The surface covered by the binder lay across a series of β-strands, their adjoining loops and a short helical stretch of a DUF4097 domain-containing protein from Sanguibacter.

The target sequence was: MRNETWVIAEARSLRTTIAANASDGGTDAFTKGAGPVTSVVVSINAGSVRVEAHDRLDIELDVVSISDRPLAATLTDDTFKVSYDFTGIEGIVDRVKGLRDKDSADIIVRAPRTAAIRVTTVRGDVSVQDVTAPVTVTTVDGSVEAVGVTGPVSVSTAAGRVSSTGQVGPVSVKTGTGPIHLAGQLSRADVTTVSGAVSIETASGASVITTKTVSSRVALRVPADAGVDLRVRSVTGTIALDGADLRQATGLGGRTALVEHTEPGATVFLTANSVSGGVVVSHED

The starting design, a minibinder of 66 residues, was: SFYRSILKRIISPFKSALKRFKSSDDEGGEAIKFLFEILDDFGPIIALIMRAAAREDDDDDDDDDR

In silico complex, binder last:
């Protein structure tokens, strides 16, 4: 068991010293029994959280700015945590209790590429770069950017903007109103939104894409040589492929009829359900 | 107030969609079911926001209209 704690009341930097335990015989390694840090958990109210991968086994934390309320940073076994709470693990509801509009911090966390990342903010913006493990972000109103992540990405927000670019692997986004942009080699993309505009750009390779919206426009761009398989239901929205309106097909009953379009050898599969949002699919060029 | 404005932004599109289907005689039941399925996906975030809003009222006062 290992436990280190820092109380951060003003801008500063710190670095954990792990991985090289006493049995390795020669480092400034912090206590034994830990390999690389494998989990990073950050919870703030307002401000920003930037997570960057580095080629070290430890954590560097840079608190660039902080308001009056101090943060706690802890390293317990192989988990690094930053939050306003000094009591350890607790539910997300407990973390939100007692926050004030003025509680703010701008922080940068540099972590091993293989560390699983979990970030929670209320109004804090989140950026995560070059991580190869799962990334989970929850915010009420902050924007979220993931760049070059090769592990699964999961984002939940009420109103924040969401962008994931250079992605390799699955992405899941749930939002109320914030716009969503997903781009990369998306083996799977799942988007649920009420009114956030959705833009998805696939790269080569197979993609399974599911969207559920109320009033959002969904735009899907696929490689020029990719075949598509589309299964789209929208009560009033336009459904188009490369500028051609697919809803004009005869034989469709009612206003919620499913529109199907299948190309031989399809590698991109879209299932889209909407009430009033349109769905536009186009090939690159 | 801050948390309440966010709740309004989440809920407003649902209210608009419900008004649209309330006057329709076709597929109204399916649309409402679809809306509730989507809303369930936001349940945890809505619960968090509602608790934060209730906490704000306790701590401050509450004649705050800001």
């Amino acid at each position: 068991m290992r436990n280190e704690t820092w109380v951060i009341a003003e801008a500063r930097s710190l670095r954990t010293t792990i991985a090289a335990n006493a049995s390795d015989g020669g480092t400034d390694a912090f206590t034994k029994g830990a390999g690389p840090v494998t989990s990073v958990v950050v919870s703030i109210n307002a401000g920003s959280v930037r997570v960057e991968a580095h080629d070290r086994l430890d954590i560097e934390l840079d608190v660039v700015s902080i308001s009056d309320r101090p943060l706690a940073a802890t390293l317990t076994d192989d988990t690094f945590k930053v939050s306003y709470d000094f009591t350890g693990i607790e539910g997300i509801v407990d973390r939100v209790k007692g926050l004030r509009d003025k509680d703010s911090a701008d922080i940068i966390v540099r972590a091993p590429r293989t560390a699983a990342i979990r970030v929670t903010t209320v109004r804090g913006d989140v950026s995560v770069q070059d991580v190869t493990a799962p990334v989970t972000v929850t915010t009420v109103d902050g924007s979220v950017e993931a760049v070059g992540v090769t592990g699964p990405v999961s984002v939940s927000t009420a109103a924040g903007r969401v962008s994931s670019t250079g992605q390799v692997g699955p992405v899941s986004v749930k939002t109320g109103t914030g716009p969503i942009h997903l781009a990369g080699q998306l083996s799977r993309a799942d988007v649920t939104t009420v009114s956030g505009a959705v833009s998805i750009e696939t790269a080569s390779g197979a993609s399974v894409i599911t969207t559920k919206t109320v009033s959002s426009r969904v735009a899907l761009r696929v490689p020029a040589d990719a075949g598509v398989d589309l299964r789209v239901r929208s009560v009033t929205g336009t459904i188009a492929l490369d500028g051609a309106d697919l809803r004009q097909a005869t034989g469709l009953g009612g206003r919620t009829a499913l529109v199907e379009h299948t190309e031989p050898g399809a590698t991109v599969f879209l299932t889209a359900n909407s009430v009033s949002g349109g769905v536009v699919v186009s090939h690159e060029d | 107030s801050f948390y309440r404005s966010i709740l309004k932004r989440i809920i407003s599109p649902f209210k608009s969609a419900l008004k649209r289907f309330k006057s329709s005689d076709d597929e109204g039941g399916e649309a409402i079911k679809f809306l509730f399925e989507i809303l369930d996906d936001f349940g945890p975030i809505i619960a968090l926001i509602m608790r934060a809003a209730a906490r704000e009222d306790d701590d401050d006062d509450d004649d705050d209209d800001r």

None of these binders was made or assayed, and all structures and effects on binding were computed predictions. The starting design, which could not be placed reliably on the target, served as the first running best.

The first trial made the substitution I38Q in the binder's second helix, where Ile38 had no assignable partners. Predicted binding was unchanged. The glutamine variant could not be placed reliably either, so it revealed little about this position and was set aside.

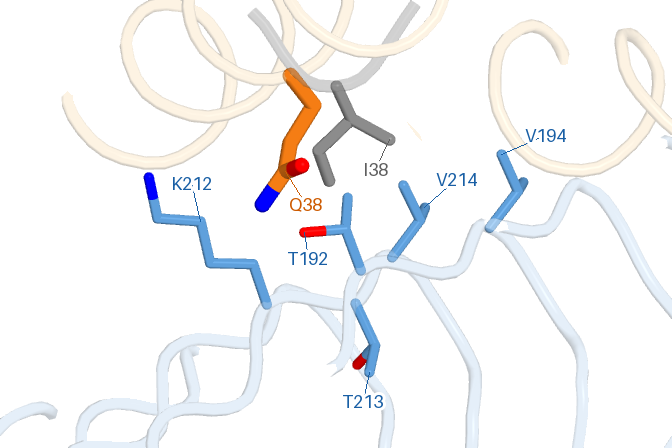
I38Q is shown near target Thr192, Lys212 and Val214, with the old side chain in gray, the new one in orange and target residues in blue. These views use one predicted model apiece and draw its polar contacts as dashes; the text counts only contacts that most of the models share.

Trial 2 combined F42N and A52V in the same helix, again at residues whose contacts were unknown. Predicted affinity stayed about the same. The binder's position remained uncertain, and the pair was not kept.

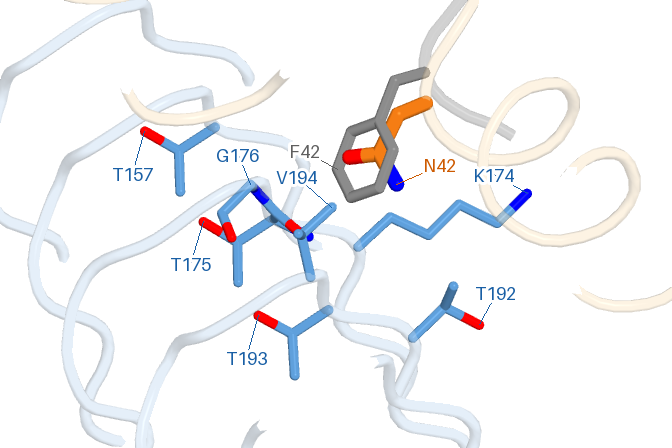
F42N is shown with target Lys174, Thr175 and Thr192.

Trial 3 introduced F21V in the first helix, where Phe21 likewise had no defined partners. Predicted binding was improved. The binder now took up a well-defined position, with Val21 just grazing target Val275. So slight a contact hardly explained the gain, although removing the bulky ring may have let the helix settle. This variant became the running best.

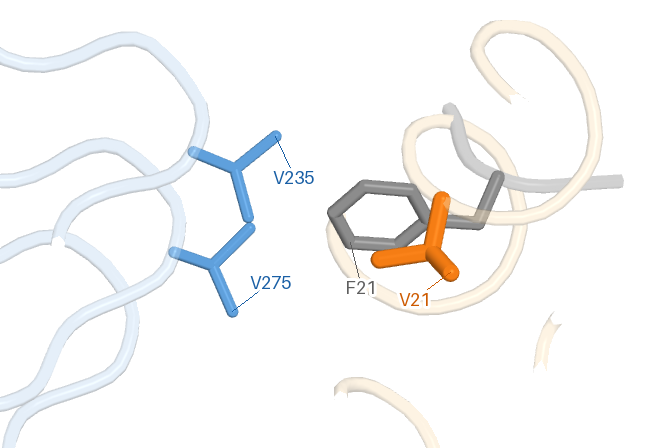
F21V is shown beside target Val235 and Val275.

In trial 4, D59A removed a negative charge late in the second helix, where Asp59 made no persistent contact with the target. Predicted binding was unchanged. Alanine made none either, and although binder Ile38 lost target Thr192 and binder Arg55 lost target Arg100, there was no evident cost. Asp59 was retained.

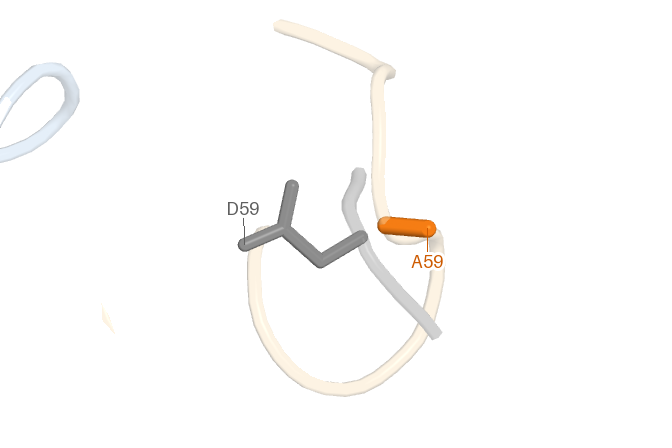
D59A is shown, with no target residue near enough to be drawn.

Trial 5 paired A17P with S24M. Binder Ala17 had rested against target Val275, whereas Ser24, in a binder loop, had no regular partner. The pair was predicted to diminish binding, and the complex lost its defined arrangement. Proline, which lacks a backbone amide hydrogen, may have disrupted the first helix, but its effect was not separated from that of methionine. Both were discarded.

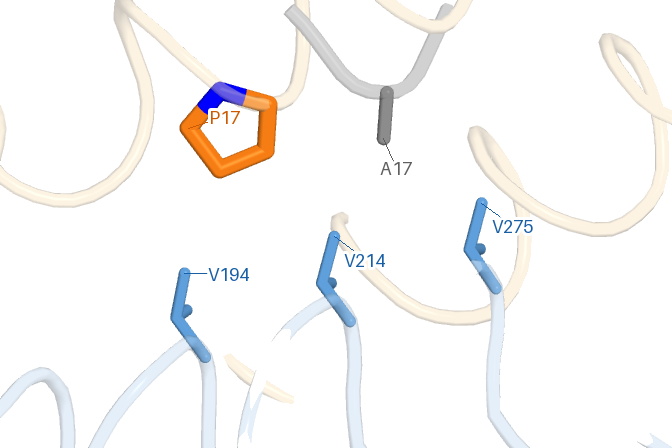
A17P is shown with target Val194, Val214 and Val275.

Trial 6 made F14L and L48I. Binder Phe14 had lain against target Val194 and Val214, and binder Leu48 against target Val140. Predicted affinity was essentially unaltered. Leu14 reached only Val194, Ile48 had no lasting contact, and binder Ile38 and Arg55 also lost packing. The contacts did not explain why these losses were tolerated, and the running best stood.

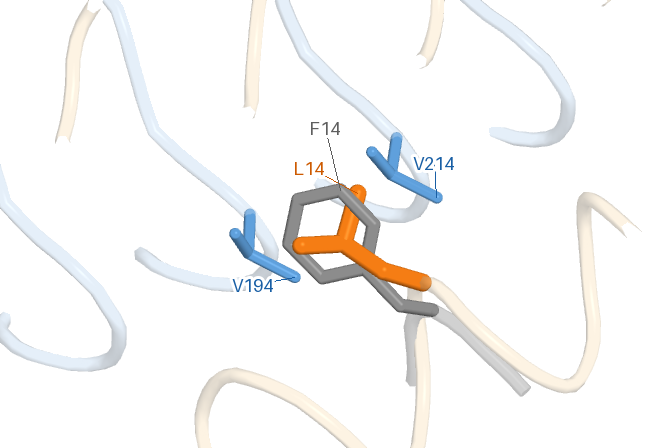
F14L is shown beside target Val194 and Val214.

In trial 7, R20I replaced a first-helix arginine that had touched and hydrogen-bonded to target Ser276. The substitution was predicted to boost binding. Ile20 lay against target Val235 and Val275, suggesting that a branched hydrocarbon suited these nonpolar loop residues better than a flexible, charged chain. Elsewhere, binder Ile6 and Val21 gained packing against target Ala159 and Val275, respectively, and binder Glu30 formed a salt bridge with target Arg233. R20I was carried forward.

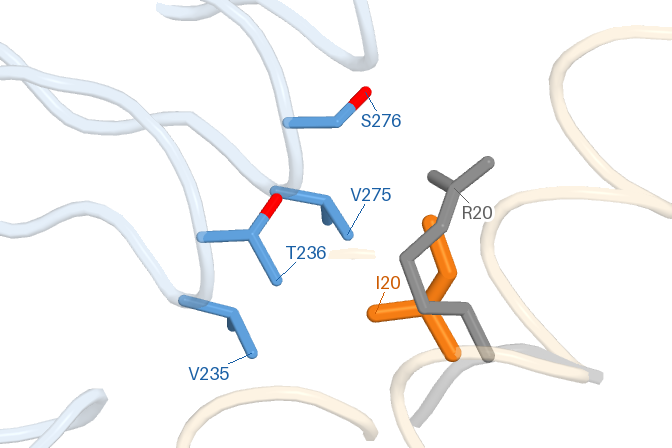
R20I is shown with target Val235, Val275 and Ser276.

Trial 8 made A17Q, lengthening the small binder side chain that sat against target Val275. Predicted affinity was far lower, and the binder could no longer be positioned with confidence. A plausible reading was that the helix approached the target too closely here to accept a long polar side chain easily. Ala17 was kept.

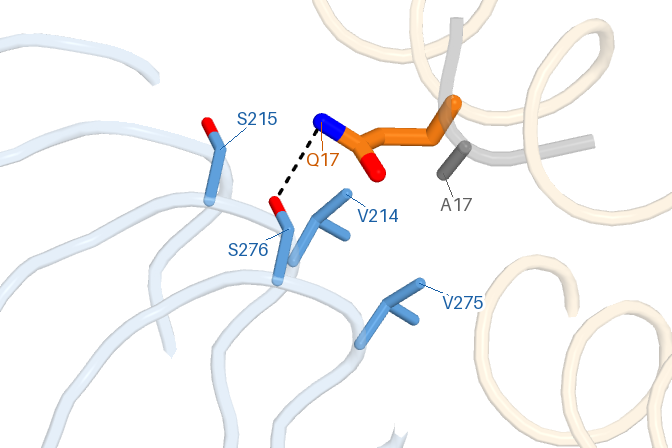
A17Q is shown among target Val214, Ser215, Val275 and Ser276.

Trial 9 combined A31M and F42L in the second helix. Ala31 had only brushed target Val235, while Phe42 had spread over target Lys174 to Gly176 and Thr192 to Val194. Predicted binding was greatly improved. Met31 reached target Val235 and Val275, and Leu42 occupied a smaller patch on target Lys174, Thr175 and Thr192. Binder Ile38 gained packing against target Thr192 and Lys212, and binder Asp41 hydrogen-bonded to that threonine, although the Glu30 salt bridge was among the contacts lost. Methionine may have filled empty space while leucine let the helix seat more closely, but neither was tested alone. Both entered the running best.

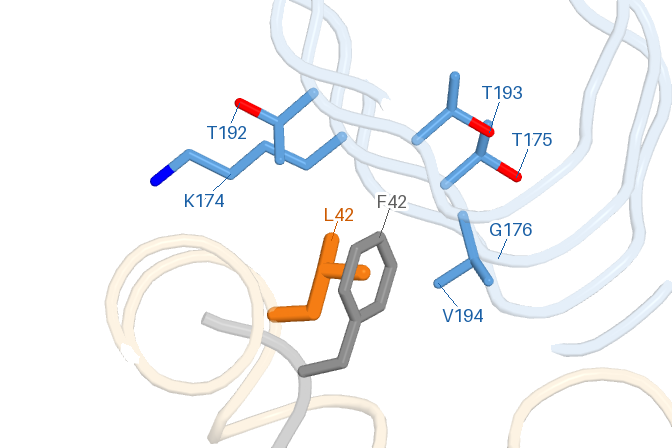
F42L is shown with target Lys174, Thr175 and Thr192.

Trial 10 introduced E37D and I45Q. Binder Glu37 had made marginal contact with target Lys212, and binder Ile45 had covered target Ser156, Thr157 and Ala158. Predicted binding was unchanged. Asp37 had no stable partner, while Gln45 hydrogen-bonded to target Ser156 and lay against Thr157 and Lys174. The new polar interaction perhaps only offset the loss of nonpolar packing. Neither substitution was adopted.

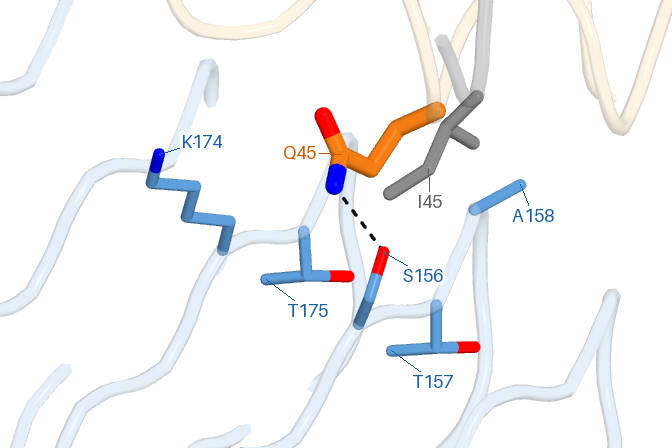
I45Q is shown with target Ser156, Thr157, Ala158 and Lys174.

Trial 11 made R51Q and A52V. Binder Arg51 had leaned on Val93 in the target's helix, and binder Ala52 had lacked a consistent partner. Predicted affinity was higher. Gln51 contacted target Val93 and Lys97, and Val52 reached target Val96 and Val122. Binder Leu48 also gained target Ile92, and binder Arg55 formed a salt bridge with target Asp101. Removing a positive charge near Lys97 or adding nonpolar bulk could each have helped. A52V had brought no gain alongside F42N in trial 2, but that design lacked a defined interface, so the credit remained unassigned. The pair was carried forward.

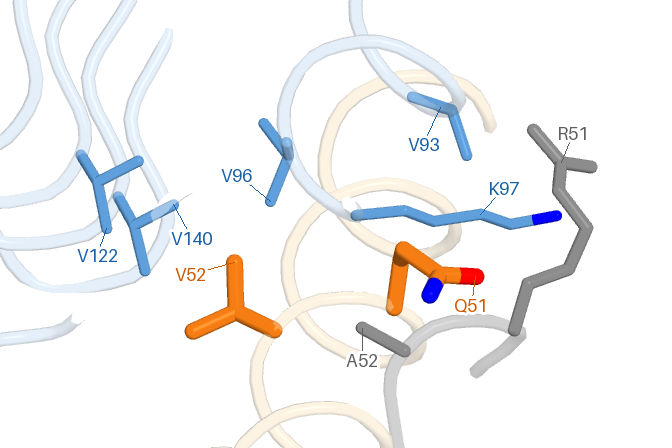
R51Q and A52V are shown with target Val93, Val96, Lys97 and Val122.

Trial 12 joined A17Q with F34Y. Binder Ala17 had touched target Val275, and binder Phe34 had lain across target Lys212, Thr213, Asn273 and Ser274. Predicted binding was reduced. Tyr34 kept those partners and added hydrogen bonds to the backbone of Thr213 and Asn273, while Gln17 contacted target Val214 and Val275 and hydrogen-bonded to Ser276. However, binder Ile20 came away from target Val235 and Val275, a loss that may have outweighed the new bonds. The pair was dropped.

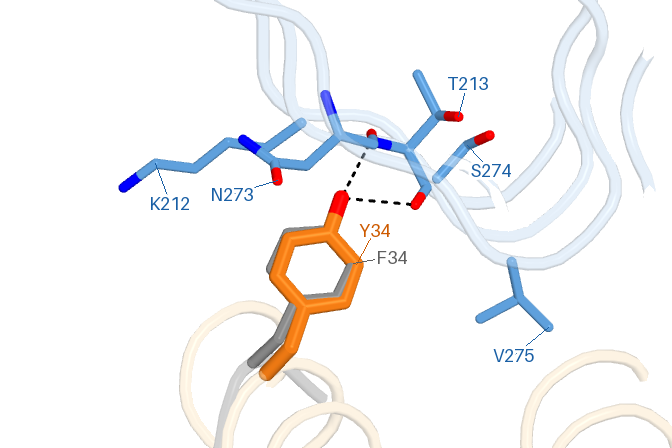
F34Y is shown with target Lys212, Thr213, Asn273 and Ser274.

In trial 13, R55A truncated a binder arginine that had hydrogen-bonded to the backbone of target Val96 and Leu99 and paired with target Asp101. Predicted affinity was about the same. Ala55 scarcely reached Val96, so the arginine's interactions apparently contributed little overall, perhaps because water competes well for such polar groups. The running best kept Arg55.

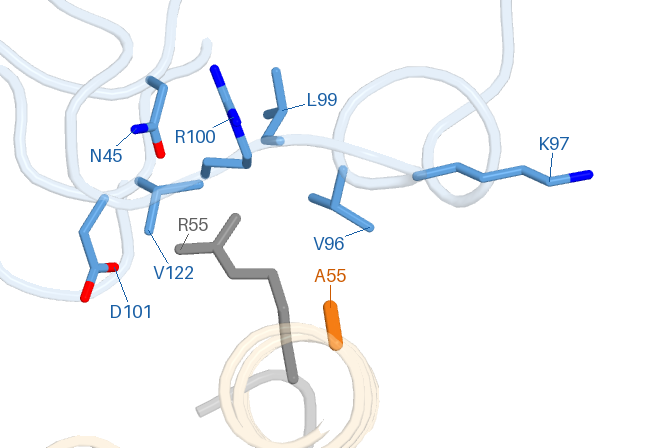
R55A is shown with target Val96, Leu99 and Asp101.

Trial 14 applied A17Q alone to the running best, in which Ala17 still rested on target Val275. It was predicted to diminish binding and was not kept. Gln17 again contacted target Val214, Val275 and Ser276, but binder Met31, Leu48 and Ile49 lost target Arg233, Ile92 and Val140, respectively. The larger side chain may have shifted the binder, though this more developed interface held its overall position, unlike that of trial 8. Glutamine could thus have accounted for the result of trial 12, leaving the effect of F34Y itself unresolved.

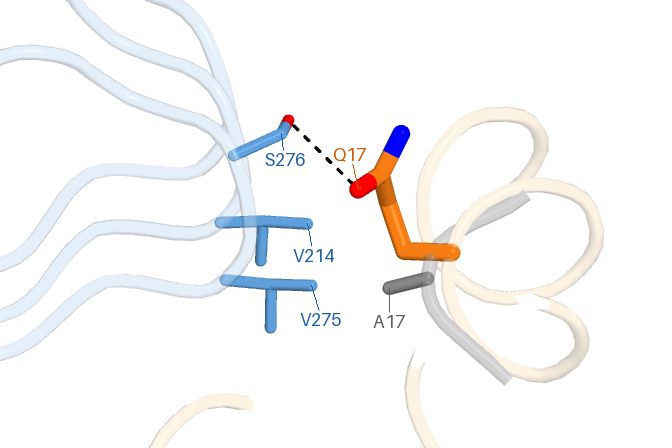
A17Q is shown beside target Val214, Val275 and Ser276.

The best design overall was that of trial 11, carrying R20I, F21V, A31M, F42L, R51Q and A52V. Its interface was modelled with confidence, and its predicted affinity was far higher than that of the starting design.

Its sequence was: SFYRSILKRIISPFKSALKIVKSSDDEGGEMIKFLFEILDDLGPIIALIMQVAAREDDDDDDDDDR

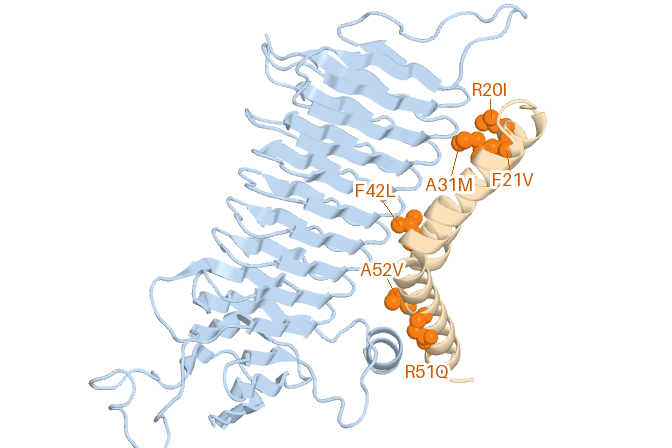
The final complex is shown with the target in pale blue, the binder in pale orange and the side chains that differ from the start as orange spheres.

Taken together, the predictions favored nonpolar side chains sized to their sites along both binder helices. Around target Val235 and Val275, they favored aliphatic Ile20 and Val21 and a small residue, alanine, at binder position 17. Met31 on the same patch was favored jointly with Leu42 over target Lys174, Thr175 and Thr192. Near the target's helix, neutral Gln51 and nonpolar Val52 were also favored as a pair. Binder Phe14, Phe34, Ile38, Ile45 and Leu48 supplied much of the intervening packing, although no trial showed that these exact residues were required. Extra hydrogen bonds did not reliably raise predicted affinity, and the Arg55 salt bridge appeared dispensable. The choices to avoid were arginine at binder position 20, phenylalanine at 21 and, most consistently, glutamine at 17, where proline was probably also unfavorable.